A glutamate on a loop of the target, a bacterial cupin type-2 domain-containing protein, stood out in this site: the starting nanobody ringed it with hydroxyl groups. All structures and effects on binding described here were computed rather than measured, and may be mistaken.

Target sequence: MSDYTIKRLEDVEDVLGDYPGEMRMMTSDLGAEQVAFTYRRMPQHTGGKGSYGHRHKEQEEIYFVASGRLQFKLGDDIVELERGAALRVPPETWRSVWNDEPKDAELIIVSKRVEGGSREDAEYLENFWPE

Starting nanobody: EVQLLESGGGEVQPGGSLRLSCAASGFTVSDSVMSWYRQAPGKQREWVSTIRISGRTSYAESVKGRFTISRDNAKNTLYLQMSSLRAEDTAVYYCAKRADVPIPIFSNPDELYYWGQGTLVTVKP

Modelled complex:
Amino acid sequence: MSDYTIKRLEDVEDVLGDYPGEMRMMTSDLGAEQVAFTYRRMPQHTGGKGSYGHRHKEQEEIYFVASGRLQFKLGDDIVELERGAALRVPPETWRSVWNDEPKDAELIIVSKRVEGGSREDAEYLENFWPE
Amino acid sequence: EVQLLESGGGEVQPGGSLRLSCAASGFTVSDSVMSWYRQAPGKQREWVSTIRISGRTSYAESVKGRFTISRDNAKNTLYLQMSSLRAEDTAVYYCAKRADVPIPIFSNPDELYYWGQGTLVTVKP
């Protein structure tokens, strides 16, 4: 029996439905027990601007810009990160991400896997990033 | 009150065909993103296919061209037509309804879905 699991993006569900881009949460397909791993492709004008931001009670998150350029709102700060940048966000920091560039951006999100699920760990704030 | 009842599993020879059904209650299938997943013995549950509210479909590479997801809105039922079945398709197949959230912010998909009980498909060696 193999001690490892290999999964390709094409074999993990895109959970965005009809919203532009794709989001593939690979954690369960990999059988990951301690770390969560998510891939997201973000076309121009997708993300949380004009919508809600979120934060966590326990989940530290690392965002890695694998392609393109993305804006992150972190509390009251807005920073712009491009391919090769890694961003650590503590659980309590309000955050949102937005692609303002014509080129699709690609983002990898790694976080602590929370027992009992992420739903109860998350908090939402409407109008966190106004249009 | 979301309920999903899979049926149509069974034994089949390699190259054979089966049609799986998922009878839904407590919601309207056409108003939801619906998926099929499968789990082989000793393996993780893996994605098979999705049909979106718009009717657009997508498939895992391992089943593309062999499986077809569809729905019958009058019967409130989701289907998976499987053809050219192979030994590696042996698994318990699960119907899944996505929760009504517009953009997931969670890293774990288990909280995004309501799951059926599964139906076993066995492709003989």

Numbering runs sequentially along each chain and follows no antibody scheme. That glutamate, Glu13, accepted hydrogen bonds from the binder's Ser35, Tyr37, Thr50 and Tyr113. CDR2 met the target's acidic Asp14 and Asp18, while CDR3 spread across its Met23, Met25, His54, Tyr124 and the loop from Gly117 to Arg119.

The first round made I105F in CDR3 and was predicted to be neutral. The isoleucine had rested against the target's Tyr52, His54 and Tyr124, whereas the phenylalanine kept only Tyr124. The larger ring may have compensated for its narrower reach. The starting sequence remained the working design.

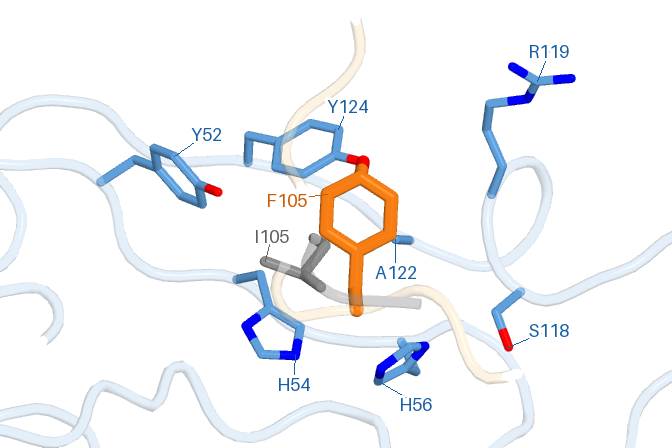
I105F near target Tyr52, His54 and Tyr124, with the old side chain gray, the new one orange and target residues blue. These views use one predicted model apiece and draw its polar contacts as dashes; only those that persist from model to model count as bonds in the text.

With N108D, also in CDR3, predicted affinity rose. The asparagine had only grazed the target, but the aspartate formed a salt bridge with its Arg113 and a hydrogen bond with its Ser28. Adding a negative charge beside an arginine, with almost no difference in size, probably explained the gain. The change was kept.

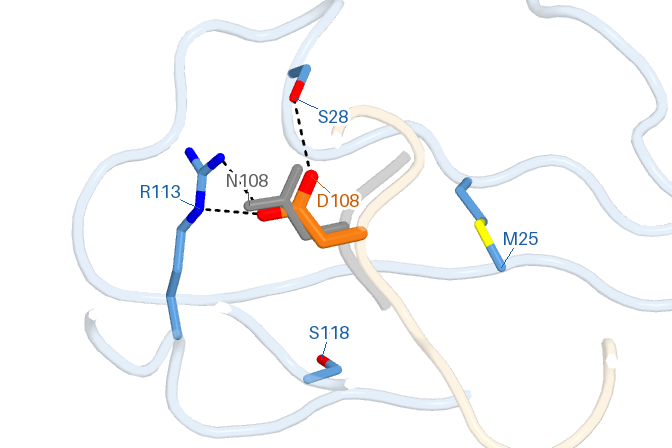
N108D beside target Ser28 and Arg113.

S54H in CDR2 was computed to be unfavorable. Binder Ser54 had hydrogen-bonded to target Asp18 through both hydroxyl and backbone, and the histidine hardly engaged that residue. The bulky ring presumably could not reproduce the close approach of serine, which stayed.

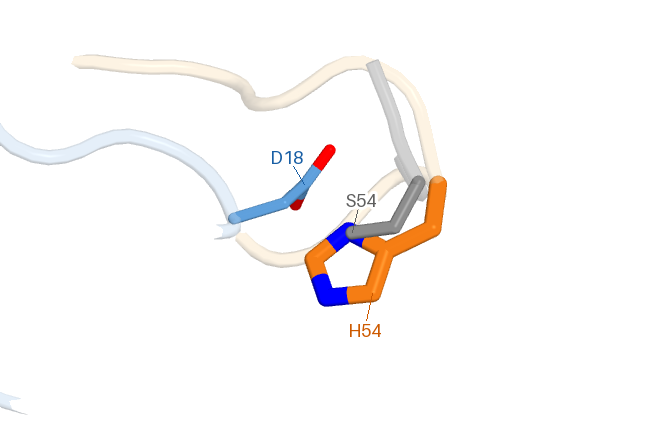
S54H next to target Asp18.

Round four combined S35T+R98A+I103A+D110T and gave a large predicted loss. The variant could not be placed reliably on the target, so its contacts were unknown. Beforehand, binder Ser35 in CDR1 had bonded to target Glu13, and Arg98 in CDR3 to the backbone of target Val15, while binder Ile103 and Asp110 made only glancing contact. Disturbed hydrogen bonds were a plausible cause, but no single change could be blamed. All were dropped.

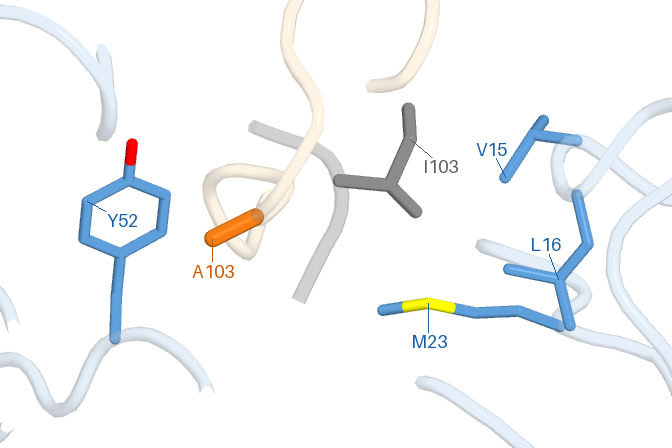
I103A laid onto the earlier design's pose, near target Leu16 and Met23.

P109A in CDR3 left predicted affinity about level. Proline had lain against the target's Met25 and Ser28, and alanine still reached Met25, suggesting that a small nonpolar group sufficed there. The working design retained proline.

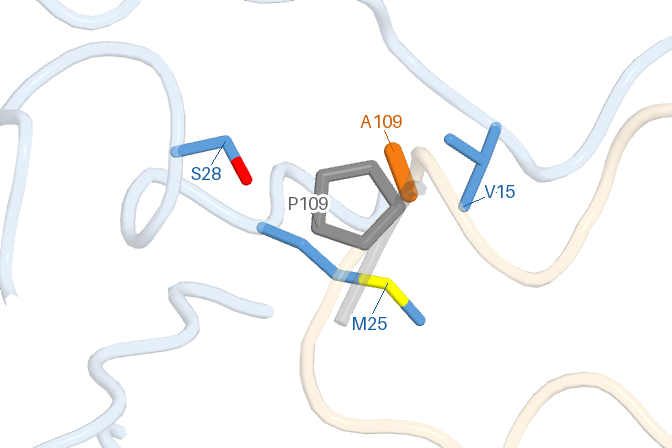
P109A by target Met25 and Ser28.

E111W in CDR3 was expected to hurt badly. The glutamate had nestled against target Gly117 and Ser118 and hydrogen-bonded to the backbone of Ser118 and Arg119. Tryptophan merely leaned on Arg119, and binder Asp108 lost its bond to target Ser28. This loop's backbone seemed to call for a hydrogen-bond acceptor, which an indole cannot supply, and the change was rejected.

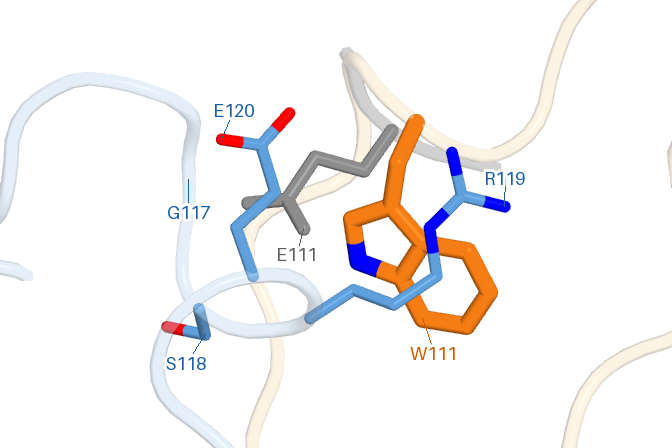
E111W at the target loop bearing Gly117, Ser118 and Arg119.

Round seven tried I105F again, now with Asp108 present, and it was predicted to be beneficial. Isoleucine had contacted the target's His54, Ala122 and Tyr124; phenylalanine met Tyr52, His54 and Tyr124, an aromatic patch suited to another ring. Binder Ser107 and Asp108 also traded bonds with target Thr27 and Ser28 for bonds with Val114 and Ser118. The contrast with the first round suggested that the ring's value depended on how the surrounding loop sat. Phe105 joined the working design.

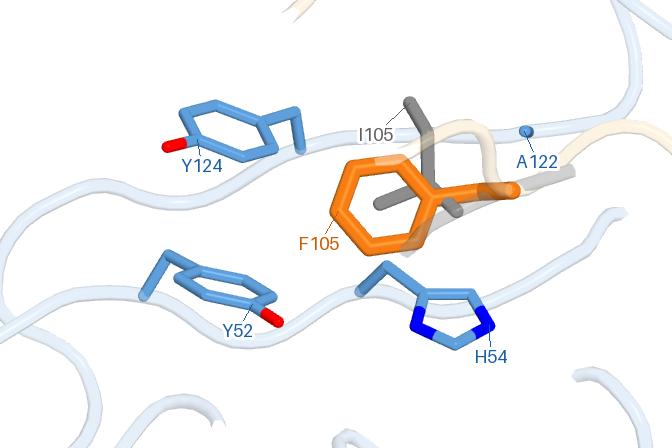
I105F among target Tyr52, His54, Ala122 and Tyr124.

Shortening an acid with E111D made no appreciable difference to predicted affinity. Aspartate gave up the snug fit against target Gly117 and Ser118 but preserved hydrogen bonds to Ser118 and Arg119. Set beside the tryptophan result, this implied that the carboxylate mattered more than its reach. Glu111 was left in place.

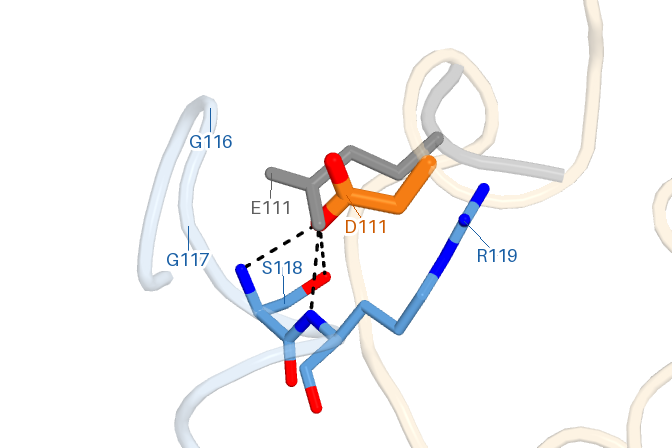
E111D alongside target Gly117, Ser118 and Arg119.

Predicted affinity fell sharply with F106L in CDR3. Phenylalanine had covered target Ser118 and Arg119, while leucine held only Arg119. Farther away, binder Tyr37 lost its packing against target Glu13, and CDR2 lost contacts with target Asp18. The flat ring may have helped seat the whole binder in a way that a branched side chain could not, and it was retained.

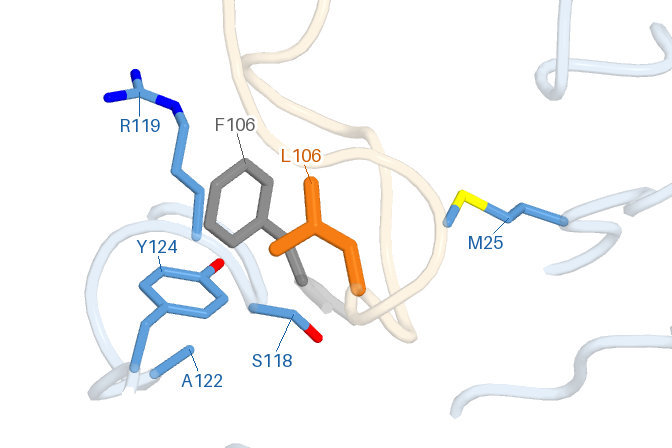
F106L near target Ser118 and Arg119.

P104D in CDR3 was computed to be neutral. Proline's nonpolar contacts with the target's Val15, Met23 and Met25 gave way to a salt bridge with its Arg40. This looked like an even exchange of packing for charge pairing, and the working design stayed as it was.

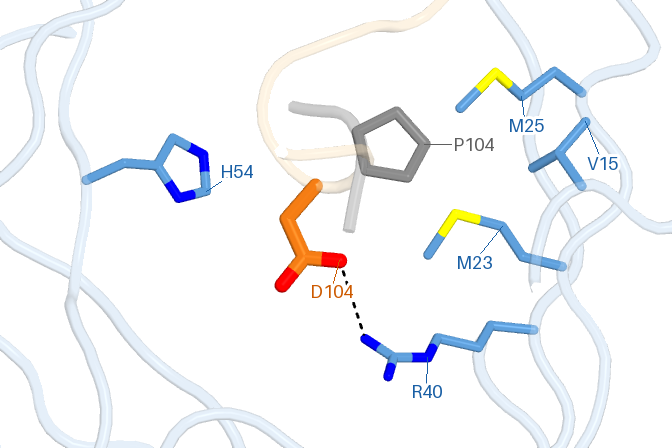
P104D amid target Val15, Met23, Met25 and Arg40.

One position earlier, I103P was predicted to be strongly deleterious. Isoleucine had spanned the target's Leu16, Tyr19, Met23 and Arg40, of which proline reached only Tyr19. Binder Phe106 also slipped off target Ser118. Lost hydrophobic surface and a constrained backbone could both have contributed, and the change was discarded.

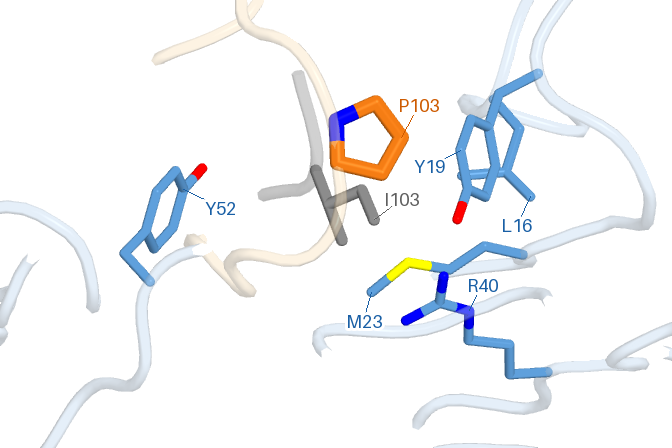
I103P facing target Leu16, Tyr19, Met23 and Arg40.

F105Y was expected neither to help nor to hurt. Tyrosine stayed against target His54 and Tyr124 but lost Tyr52, and its hydroxyl found no hydrogen-bond partner on the target. The patch appeared to accept either ring, so Phe105 carried on.

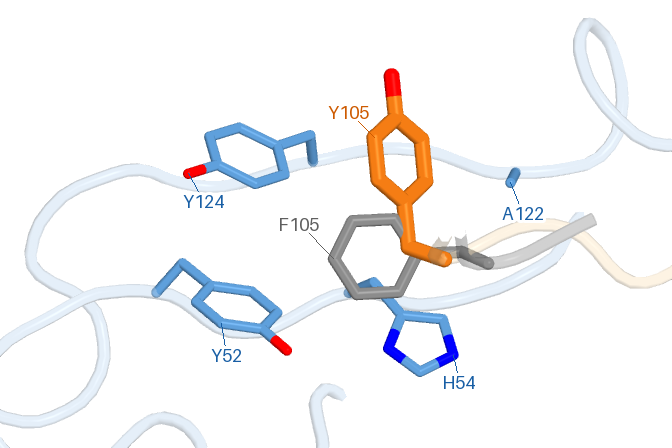
F105Y beside target Tyr52, His54 and Tyr124.

Round thirteen, T50S+F106P+S107I+P109S, was computed to be highly unfavorable. In CDR2, Ser50 preserved threonine's bond to target Glu13. In CDR3, Pro106 lay against target Thr38 and Ile109, leaving the phenylalanine's place on Ser118 and Arg119. Binder Ile107 touched target Met25 but lacked serine's hydrogen bonds to Gln59 and Val114, and binder Ser109 only brushed Met25, where proline had packed. Removing the ring at 106 echoed F106L, though the individual effects could not be separated. None was kept.

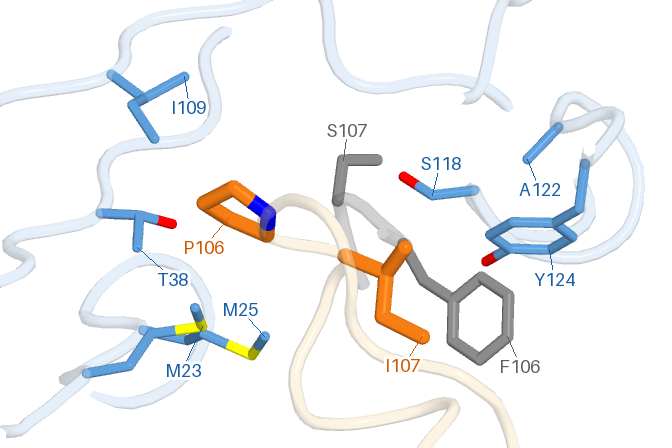
S107I and F106P near target Met25, Thr38, Ile109 and Ser118.

After R52N in CDR2, predicted affinity was essentially unchanged. Asparagine maintained the packing and backbone hydrogen bond at target Gly17, while the salt bridge to Asp14 and the contact with Asp18 disappeared. That salt bridge seemed dispensable, although Arg52 remained in the working design.

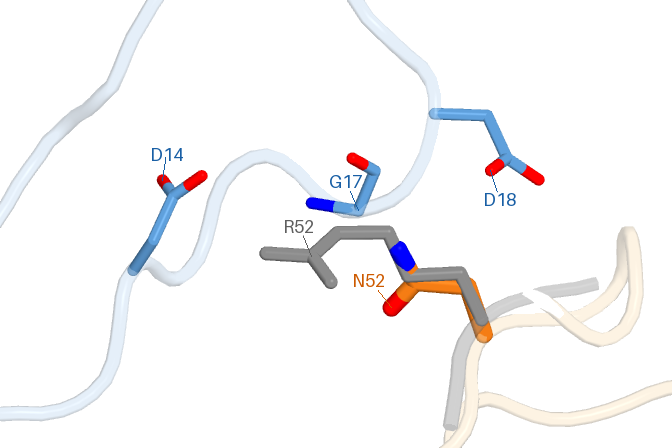
R52N by target Asp14, Gly17 and Asp18.

R52L+A99L+P104D+F106Y brought a predicted gain. Binder Leu52 kept only the packing against target Gly17, and Leu99 in CDR3 skimmed target Arg119, where alanine had made no consistent contact. Binder Asp104 replaced proline's nonpolar contacts with a bond from its own backbone to target His54, without the Arg40 salt bridge seen earlier. Binder Tyr106 covered target Ser118 and Arg119 as phenylalanine had, and added a hydrogen bond to Arg119. Elsewhere, binder Arg56 gained a salt bridge with target Asp18. The tyrosine offered an appealing explanation, but it was never tested alone, so the credit belonged to the set, which was adopted whole.

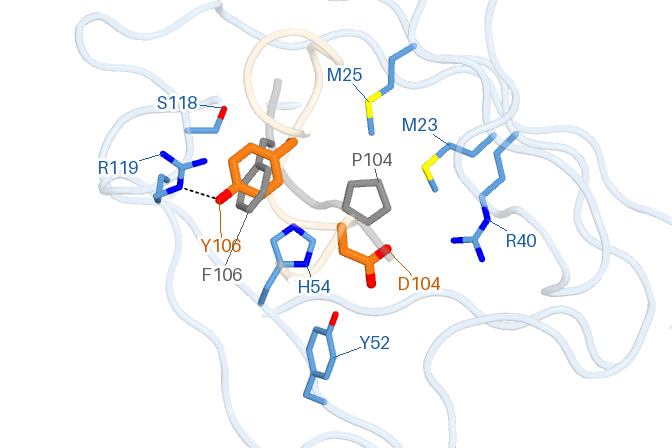
P104D and F106Y with target Arg40, His54, Ser118 and Arg119.

That variant was the best overall, carrying R52L+A99L+P104D+I105F+F106Y+N108D relative to the start. Its predicted affinity was far higher than the starting nanobody's, and its interface was modelled with confidence.

Final sequence: EVQLLESGGGEVQPGGSLRLSCAASGFTVSDSVMSWYRQAPGKQREWVSTILISGRTSYAESVKGRFTISRDNAKNTLYLQMSSLRAEDTAVYYCAKRLDVPIDFYSDPDELYYWGQGTLVTVKP

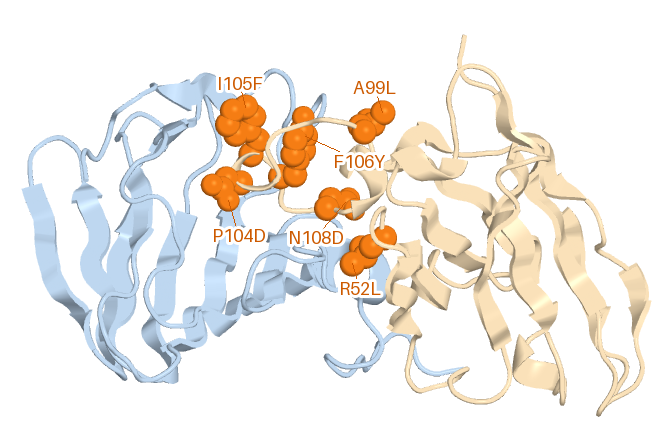
The whole final complex, with the target pale blue, the binder pale orange and side chains that differ from the start as orange spheres.

Taken together, the predictions favored a CDR3 that combined acids with aromatic rings. They preferred an aspartate at binder position 108 for target Arg113, and a carboxylate of either length at 111 for the backbone around target Ser118. Phenylalanine or tyrosine suited position 106, against target Ser118 and Arg119, and with Asp108 present also suited 105, against target His54 and Tyr124. Isoleucine at 103 and a small hydroxyl at 54, facing target Asp18, appeared worth preserving. Binder Tyr37, Thr50, Arg98 and Tyr113 held target Glu13 in the final model, though none was tested alone. Positions 52, 104 and 109 were more forgiving. The predictions argued against bulky rings at 54 or 111, proline at 103, and removing the aromatic ring at 106.